Reading a nanobody's interface with an N-acetyltransferase

A glutamate on a β-strand, with a histidine and several hydrophobic side chains nearby, marks the site studied here on an N-acetyltransferase from Candidatus Methanosuratincola. The binder is a nanobody of 118 residues.

Target: MEVVNTGKAFTIRLSPRSSAELAYHTEMDLIFLDSTYVPKKFRGKGVGSRLVEAAISHAKENGLRVVPVCPFAAEYFKKHPEHNGMLAQ

Starting binder: QVQLQESGGGLVQAGGSLRLSCAASGTLFSIKIMGWYRQAPGKEREFVATITSRGSTYYADSVKGRFTISRDNAKNTVYLQMNSLKPEDTAVYYCAVFDLSGGFNAYWGQGTQVTVSS

Predicted starting complex, target first:
Amino acid sequence: MEVVNTGKAFTIRLSPRSSAELAYHTEMDLIFLDSTYVPKKFRGKGVGSRLVEAAISHAKENGLRVVPVCPFAAEYFKKHPEHNGMLAQ
Amino acid sequence: QVQLQESGGGLVQAGGSLRLSCAASGTLFSIKIMGWYRQAPGKEREFVATITSRGSTYYADSVKGRFTISRDNAKNTVYLQMNSLKPEDTAVYYCAVFDLSGGFNAYWGQGTQVTVSS
């Protein structure tokens, strides 16, 4: 599954009519992970985690720190403490 | 522990104005970022505006030029002035505080309903 960064969201096309998305915005050196949407049919398959991981990679490449606003992203960081160095502090 | 109290929501006709307020109490430390998010029925919660402790502001494209965020650091209170309201602004508006000290915590208010009738 390829993750595409539109400048406002990280997206994965799941089928011709379905996409998953992690909407974000940036403020100075911070990237805010504002909302995560995964179509019900595709939930439980690691799609949301792939979106958060793409956001983390983008943050690393661009010197950004992450604000995990949406509950999914916040929970991801709790489950993956190896990424805590990327959190806004 | 941080508690957030929102006020100012209600019913307004299109083109009207509302001002939302949110006071943070029980603050442990300097709150660096306060903001507003909203959630319309059947949609995901979306970013509206944030303001830093130094006064830098950021807005979603859909509200730029119509909404103004401000804060009173002495009172730990954030405001959202909403002008030229449209039916698509109808949503529950949530106050958010992002505490960046000692890891990351997001605190949310209970939400205040804004309904814009045509």

Numbering runs sequentially along each chain, not by an antibody scheme. Every structure and effect described here comes from a computed prediction of the interface, not from measurement. Each trial makes replacements in the template, the best design so far, beginning with the starting binder.

Trial 1. Problem: The binder's G102, in CDR3, has no steady contact with the target. Does G102A make a better or a worse binder? Solution: A much worse one, by prediction. Alanine makes no steady contact either, so the loop may need a backbone shape that glycine adopts more easily.

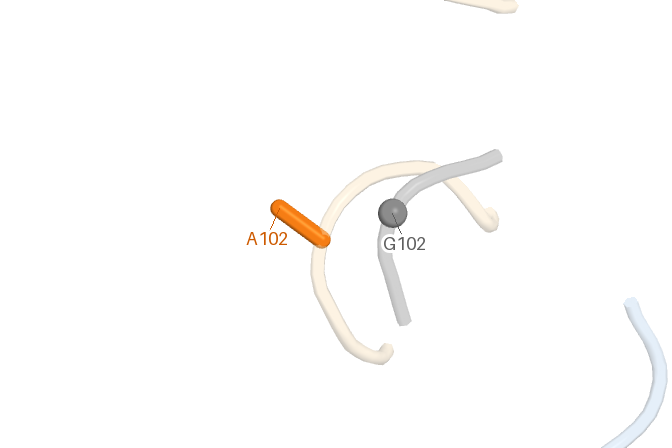
G102A, with no target residue near enough to draw; close-ups show old side chains in gray, new ones in orange and target residues in blue. Here and below, any dashes link polar atoms that lie close in one sampled model; the text goes by what most predictions agree on, which may be fewer bonds.

Trial 2. Problem: The binder's Y58 (CDR2) rests on the target's E27, and its F104 (CDR3) on the target's V67 and P68. Could Y58L+F104Y weaken the interaction? Solution: Yes, it is predicted to weaken greatly. Leucine meets the target's H25 and E27, while tyrosine stays on P68 and hydrogen-bonds to its backbone but leaves V67. Neither replacement can be blamed separately.

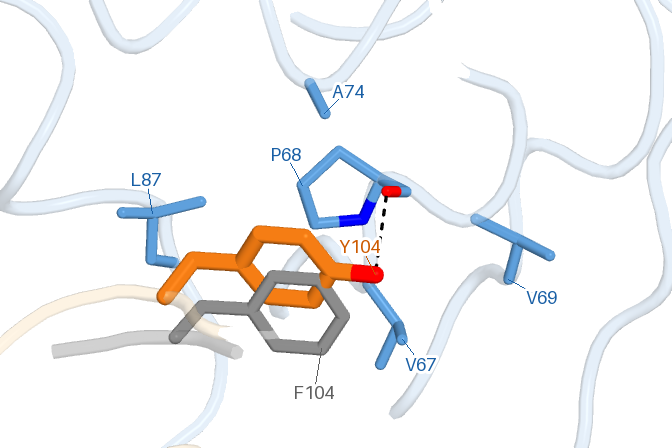
F104Y beside the target's V67, P68, V69, A74 and L87.

Trial 3. Problem: The binder's T52, in CDR2, makes no steady contact. Does T52I improve, impair or maintain binding? Solution: It is predicted to impair it. Isoleucine only grazes the target's E27 and M28, and probably suits the glutamate poorly because it offers no polar partner.

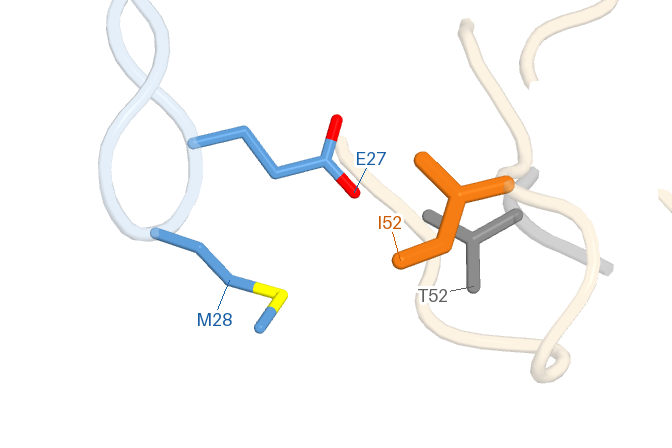
T52I beside the target's E27 and M28.

Trial 4. Problem: Neither R54 (CDR2) nor G103 (CDR3) of the binder touches the target steadily. Would you expect R54N+G103F to loosen the hold? Solution: Yes, the modelled hold loosens. Asparagine finds no partner. Phenylalanine reaches the target's N84 and the binder's Y58 gains H25, but the binder's E44 and F98 lose the target's Y37 and F32, respectively. The pose may shift, through either replacement.

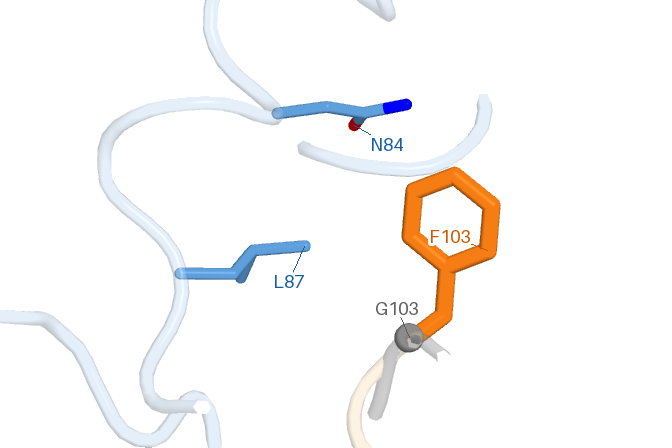
G103F beside the target's N84 and L87.

Trial 5. Problem: The binder's L100, in CDR3, lies against A88 and Q89, the target's last residues. Is binding preserved with L100A? Solution: No, predicted binding falls sharply. The variant cannot be placed on the target with confidence; alanine is presumably too short to fill leucine's place.

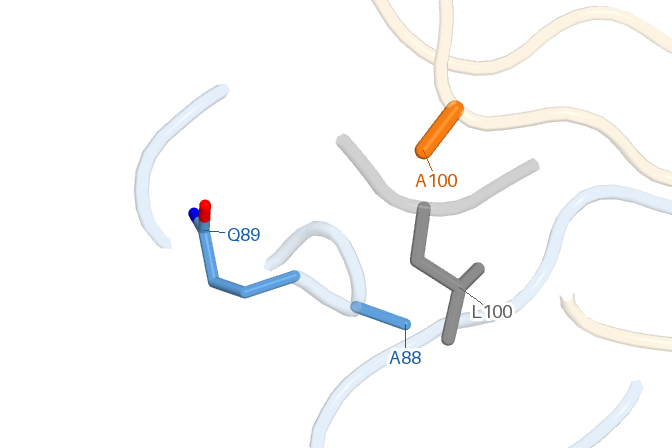
L100A beside the target's A88 and Q89.

Trial 6. Problem: How does L100E, replacing that same leucine against the target's A88 and Q89, alter the interaction? Solution: The computed interaction is greatly diminished. Again no reliable pose emerges. Glutamate has the length, but its charge probably fits badly where a hydrophobic side chain sits.

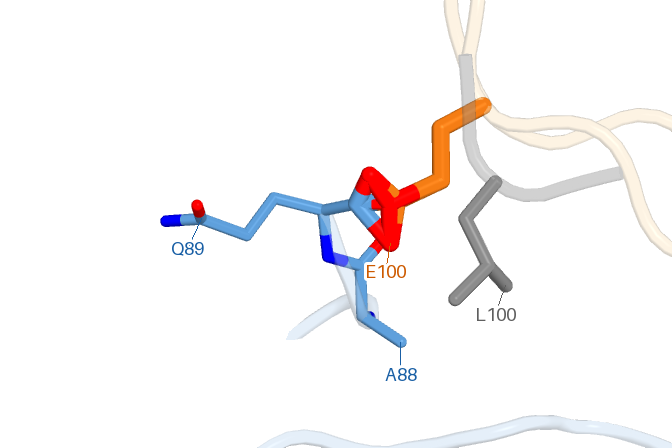
L100E beside the target's A88 and Q89.

Trial 7. Problem: The binder's K32, in CDR1, has no steady contact. Is the K32Y variant a better or a worse binder? Solution: A better one, by prediction, and it becomes the template. Tyrosine makes no steady contact either. The binder's T50 now packs against the target's E27, while its L100 slips off A88. These contacts do not explain the gain; the ring may help shape the binder's loops.

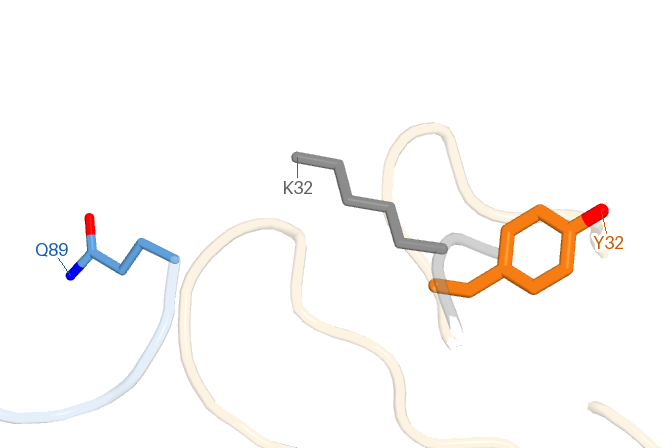
K32Y near the target's Q89.

Trial 8. Problem: The binder's L100 now only brushes the target's L30, A88 and Q89. Could L100P weaken the interaction? Solution: Yes, a large weakening is predicted. The binding pose becomes uncertain. Proline is shorter and constrains the backbone, so even a lightly touching leucine may support CDR3.

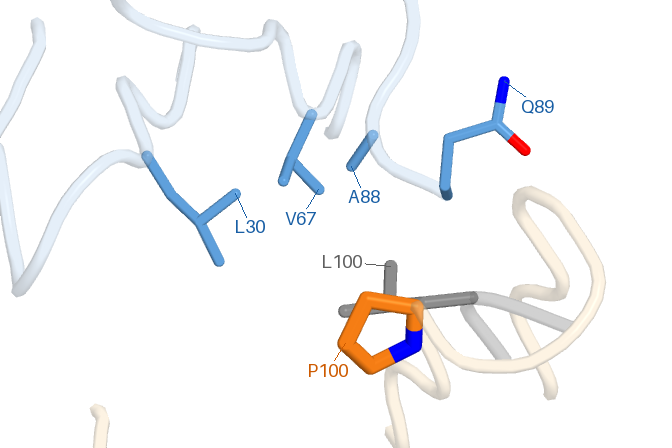
L100P beside the target's L30, V67, A88 and Q89.

Trial 9. Problem: The binder's Y32 has no steady partner on the target. Estimate whether Y32S improves, impairs or maintains binding. Solution: It is expected to impair it severely. Serine also lacks a partner. The binder's T50 stops packing on the target's E27, though Y58 gains H25 and F98 gains V67. Tyrosine outperforms both lysine and serine, suggesting an indirect role for its ring.

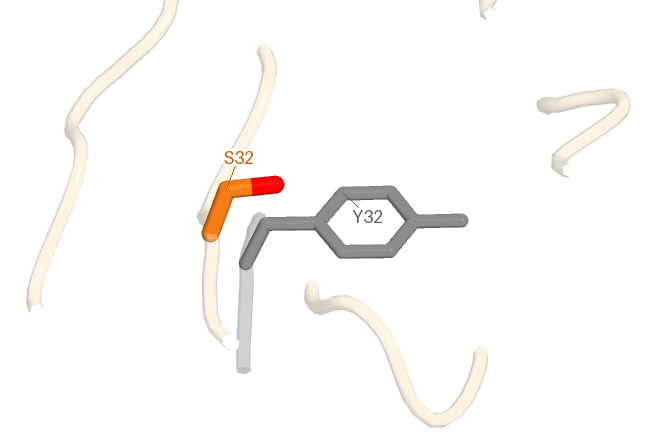
Y32S, with no target residue near enough to draw.

Trial 10. Problem: The binder's Y58 leans on the target's E27. Would Y58H loosen the hold? Solution: Yes, the predicted hold is much looser. Histidine touches the target's H25 instead, and the binder's T50 also stops packing on E27, although F98 gains V67. The smaller ring seems unable to cover the glutamate.

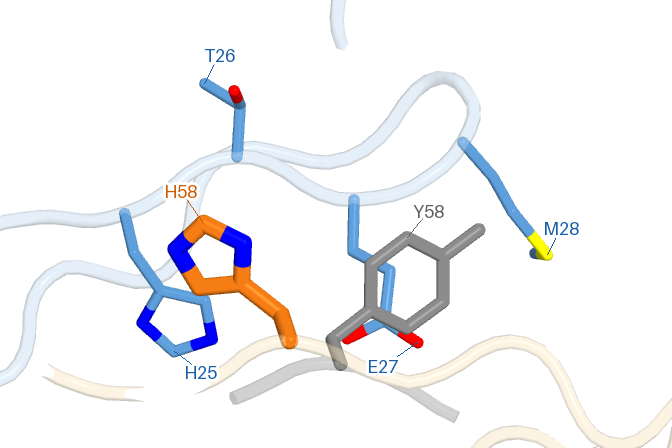
Y58H beside the target's H25, T26, E27 and M28.

Trial 11. Problem: The binder's T52 and S56, both in CDR2, lack steady contacts. Is binding preserved with T52Y+S56T? Solution: It is predicted to be preserved and improved, and both replacements enter the template. Tyrosine hydrogen-bonds to the target's E27 and packs against E27, M28 and L30; T56 finds no steady partner. The binder's L100 regains A88, while its D61 loses a salt bridge to the target's K8. Tyrosine's polar reach is a plausible cause, but the pair shares the credit.

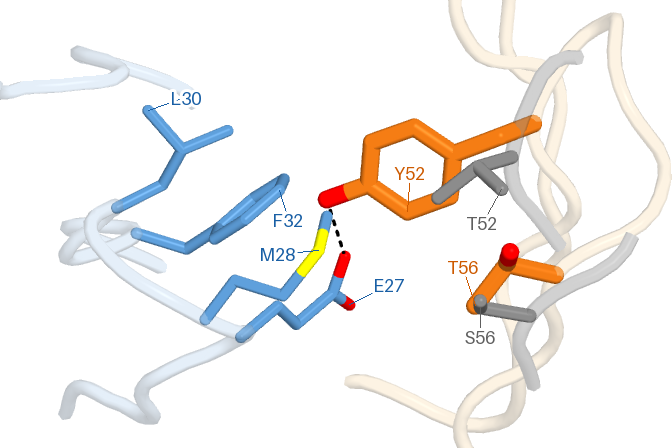
T52Y+S56T beside the target's E27, M28, L30 and F32.

Trial 12. Problem: The binder's L100 again sits against the target's A88 and Q89. How does L100P alter the interaction in this template? Solution: The modelled interaction is diminished. Proline keeps only Q89. The binder's F104 picks up A88, F98 gains V67, and Y58 hydrogen-bonds to the backbone of M28, yet these apparently cannot make up for leucine.

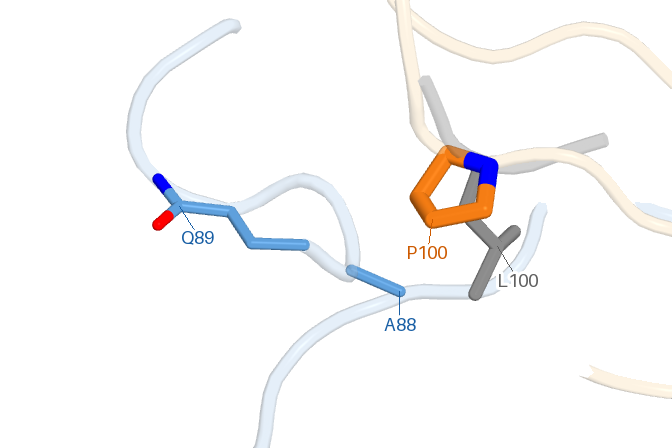
L100P beside the target's A88 and Q89.

Trial 13. Problem: The binder's A106, in CDR3, makes no steady contact. Does A106V give a better or a worse binder? Solution: Neither; predicted binding is comparable, and the template keeps alanine. Valine skims the target's P68 and V69, and the binder's F98 gains V67. There seems to be room for the extra bulk but little reward.

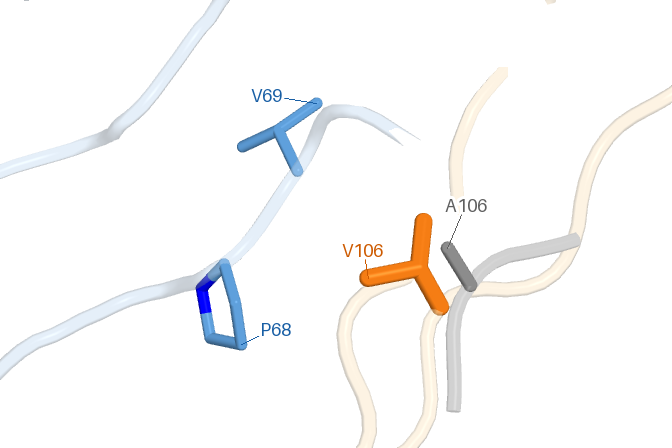
A106V beside the target's P68 and V69.

Trial 14. Problem: The binder's Y52 hydrogen-bonds to the target's E27 and lies against E27, M28 and L30. Could Y52L weaken the interaction? Solution: Yes, severely, according to the prediction. No dependable pose is found. Like isoleucine earlier, leucine cannot hydrogen-bond to the glutamate, suggesting that hydrophobic bulk is not enough here.

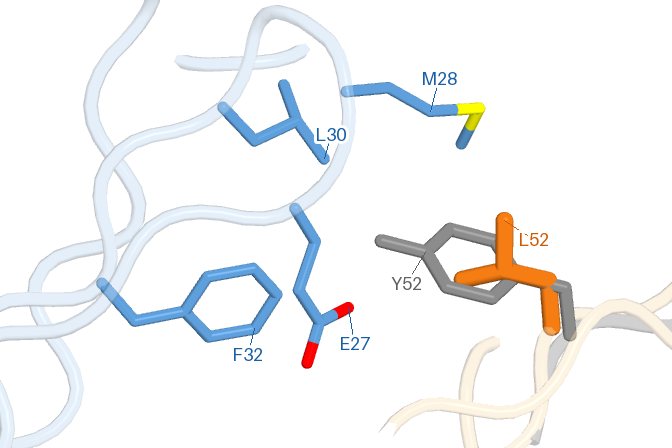
Y52L laid onto the template's pose, beside the target's E27, M28, L30 and F32.

Trial 15. Problem: The binder's I33, in CDR1, packs against the target's F32. Does I33L improve, impair or maintain binding? Solution: A large impairment is predicted. Leucine still meets F32, but the binder's F98 loses it and L100 loses both A88 and Q89. Moving one branch of a side chain appears to unsettle the neighboring CDR3.

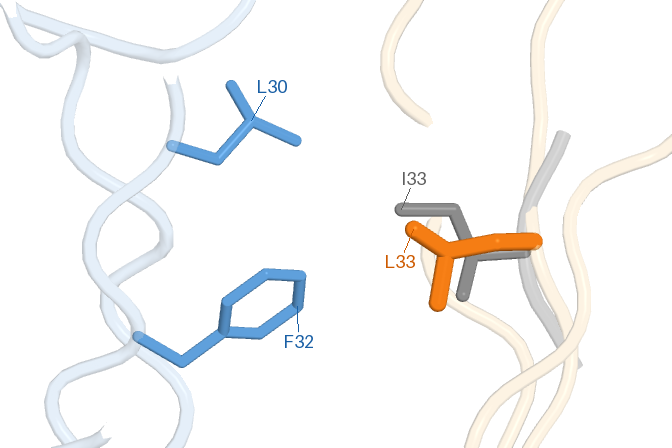
I33L beside the target's L30 and F32.

Trial 16. Problem: The binder's L100 touches the target's A88 and Q89, while its G102 has no steady contact. Would you expect L100P+G102A to loosen the hold? Solution: Yes, the computed hold loosens greatly. Proline just grazes Q89 and alanine has no partner, though the binder's D61 regains K8, F98 gains V67 and F104 gains A88. L100P alone costs less in this template, so losing glycine probably adds to the damage.

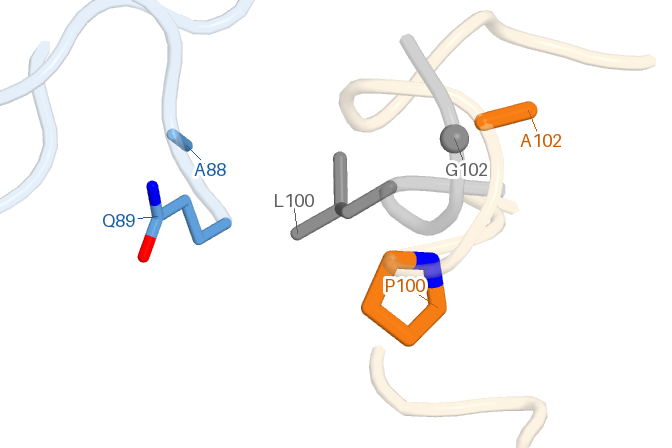
L100P+G102A beside the target's A88 and Q89.

Trial 17. Problem: The binder's F104 rests on the target's V67 and P68. Is binding preserved with F104M? Solution: No, predicted binding is reduced. Methionine keeps both and adds L87 and A88, while the binder's F98 gains V67 and Y58 bonds to M28's backbone. The added contacts do not explain the loss; a rigid ring may suit this patch better than a flexible chain.

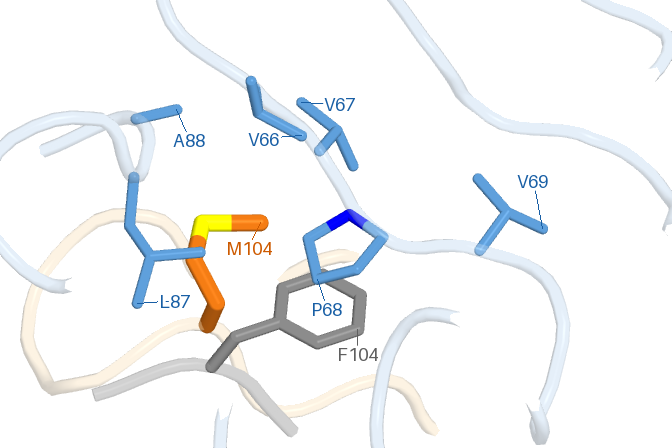
F104M beside the target's V67, P68, V69, L87 and A88.

Trial 18. Problem: The binder's Y58 now lies against the target's E27 and M28. How does Y58W alter the interaction? Solution: The predicted interaction is greatly diminished. Tryptophan touches the same residues, so contacts give no explanation. With histidine also faring poorly, tyrosine's particular size and hydroxyl may matter.

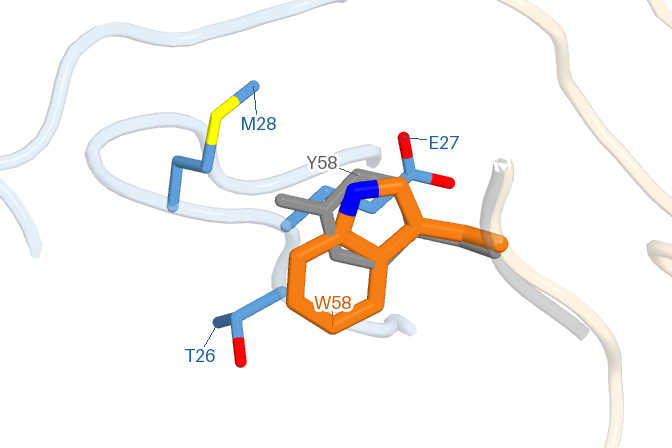
Y58W beside the target's T26, E27 and M28.

Trial 19. Problem: The binder's Y52 donates a hydrogen bond to the target's E27 and packs against E27, M28 and L30. Does Y52R make a better or a worse binder? Solution: A better one, by prediction, and it becomes the template. Arginine gives up that packing but forms a salt bridge with E27. The binder's I31 gains the target's Q89, while T50 stops packing on E27. Matching the glutamate's charge probably outweighs the lost packing.

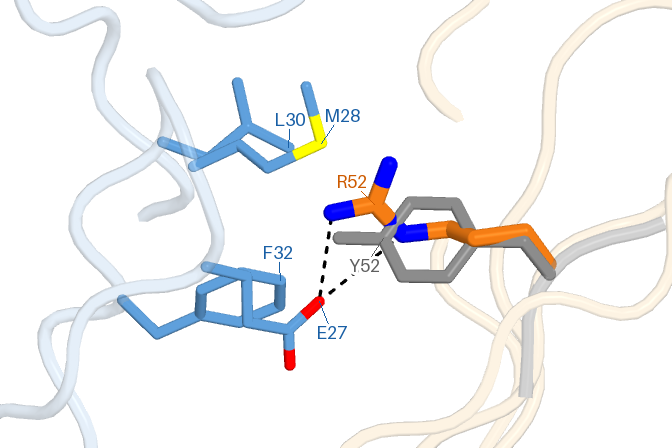
Y52R beside the target's E27, M28, L30 and F32.

The best design overall carries K32Y+T52R+S56T. Its interface is modelled with confidence, and it is predicted to bind far better than the starting binder.

Final binder: QVQLQESGGGLVQAGGSLRLSCAASGTLFSIYIMGWYRQAPGKEREFVATIRSRGTTYYADSVKGRFTISRDNAKNTVYLQMNSLKPEDTAVYYCAVFDLSGGFNAYWGQGTQVTVSS

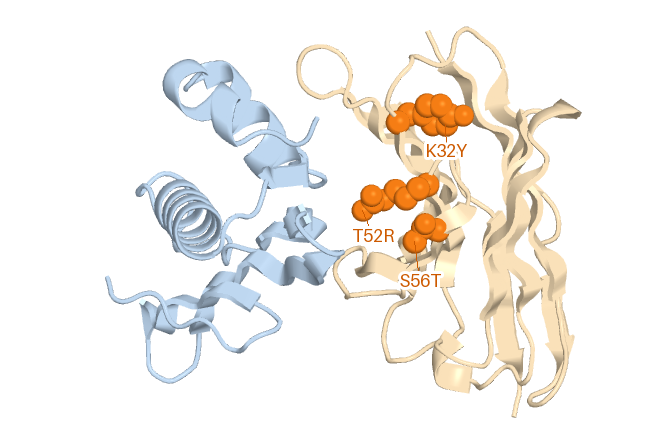
The final complex, with the target in pale blue, the binder in pale orange and side chains that differ from the start as orange spheres.

What does this target want? At its E27, the predictions favor a long hydrogen-bond donor from binder position 52, best of all a positively charged arginine, alongside a hydrogen bond from T50 and packing from Y58. They disfavor aliphatic residues at 52, and histidine or tryptophan at 58.

Across the hydrophobic surface, they favor closely fitting nonpolar side chains: the binder's I33 on the target's F32, F104 on V67, P68 and V69, and L100 on A88 and Q89. Leucine at 33, methionine at 104, and alanine, glutamate or proline at 100 are best avoided. Tyrosine at 32 and glycine at 102 are favored despite lacking steady contacts.

The remaining contacts are never varied, so their preferences are unknown. The binder's I31 meets the target's Q89, and F98 meets F32 and V69. From the framework, Y37 hydrogen-bonds to the target's D34 and joins W108 on V69, F47 rests on H25, and E44 lies against the target's own Y37.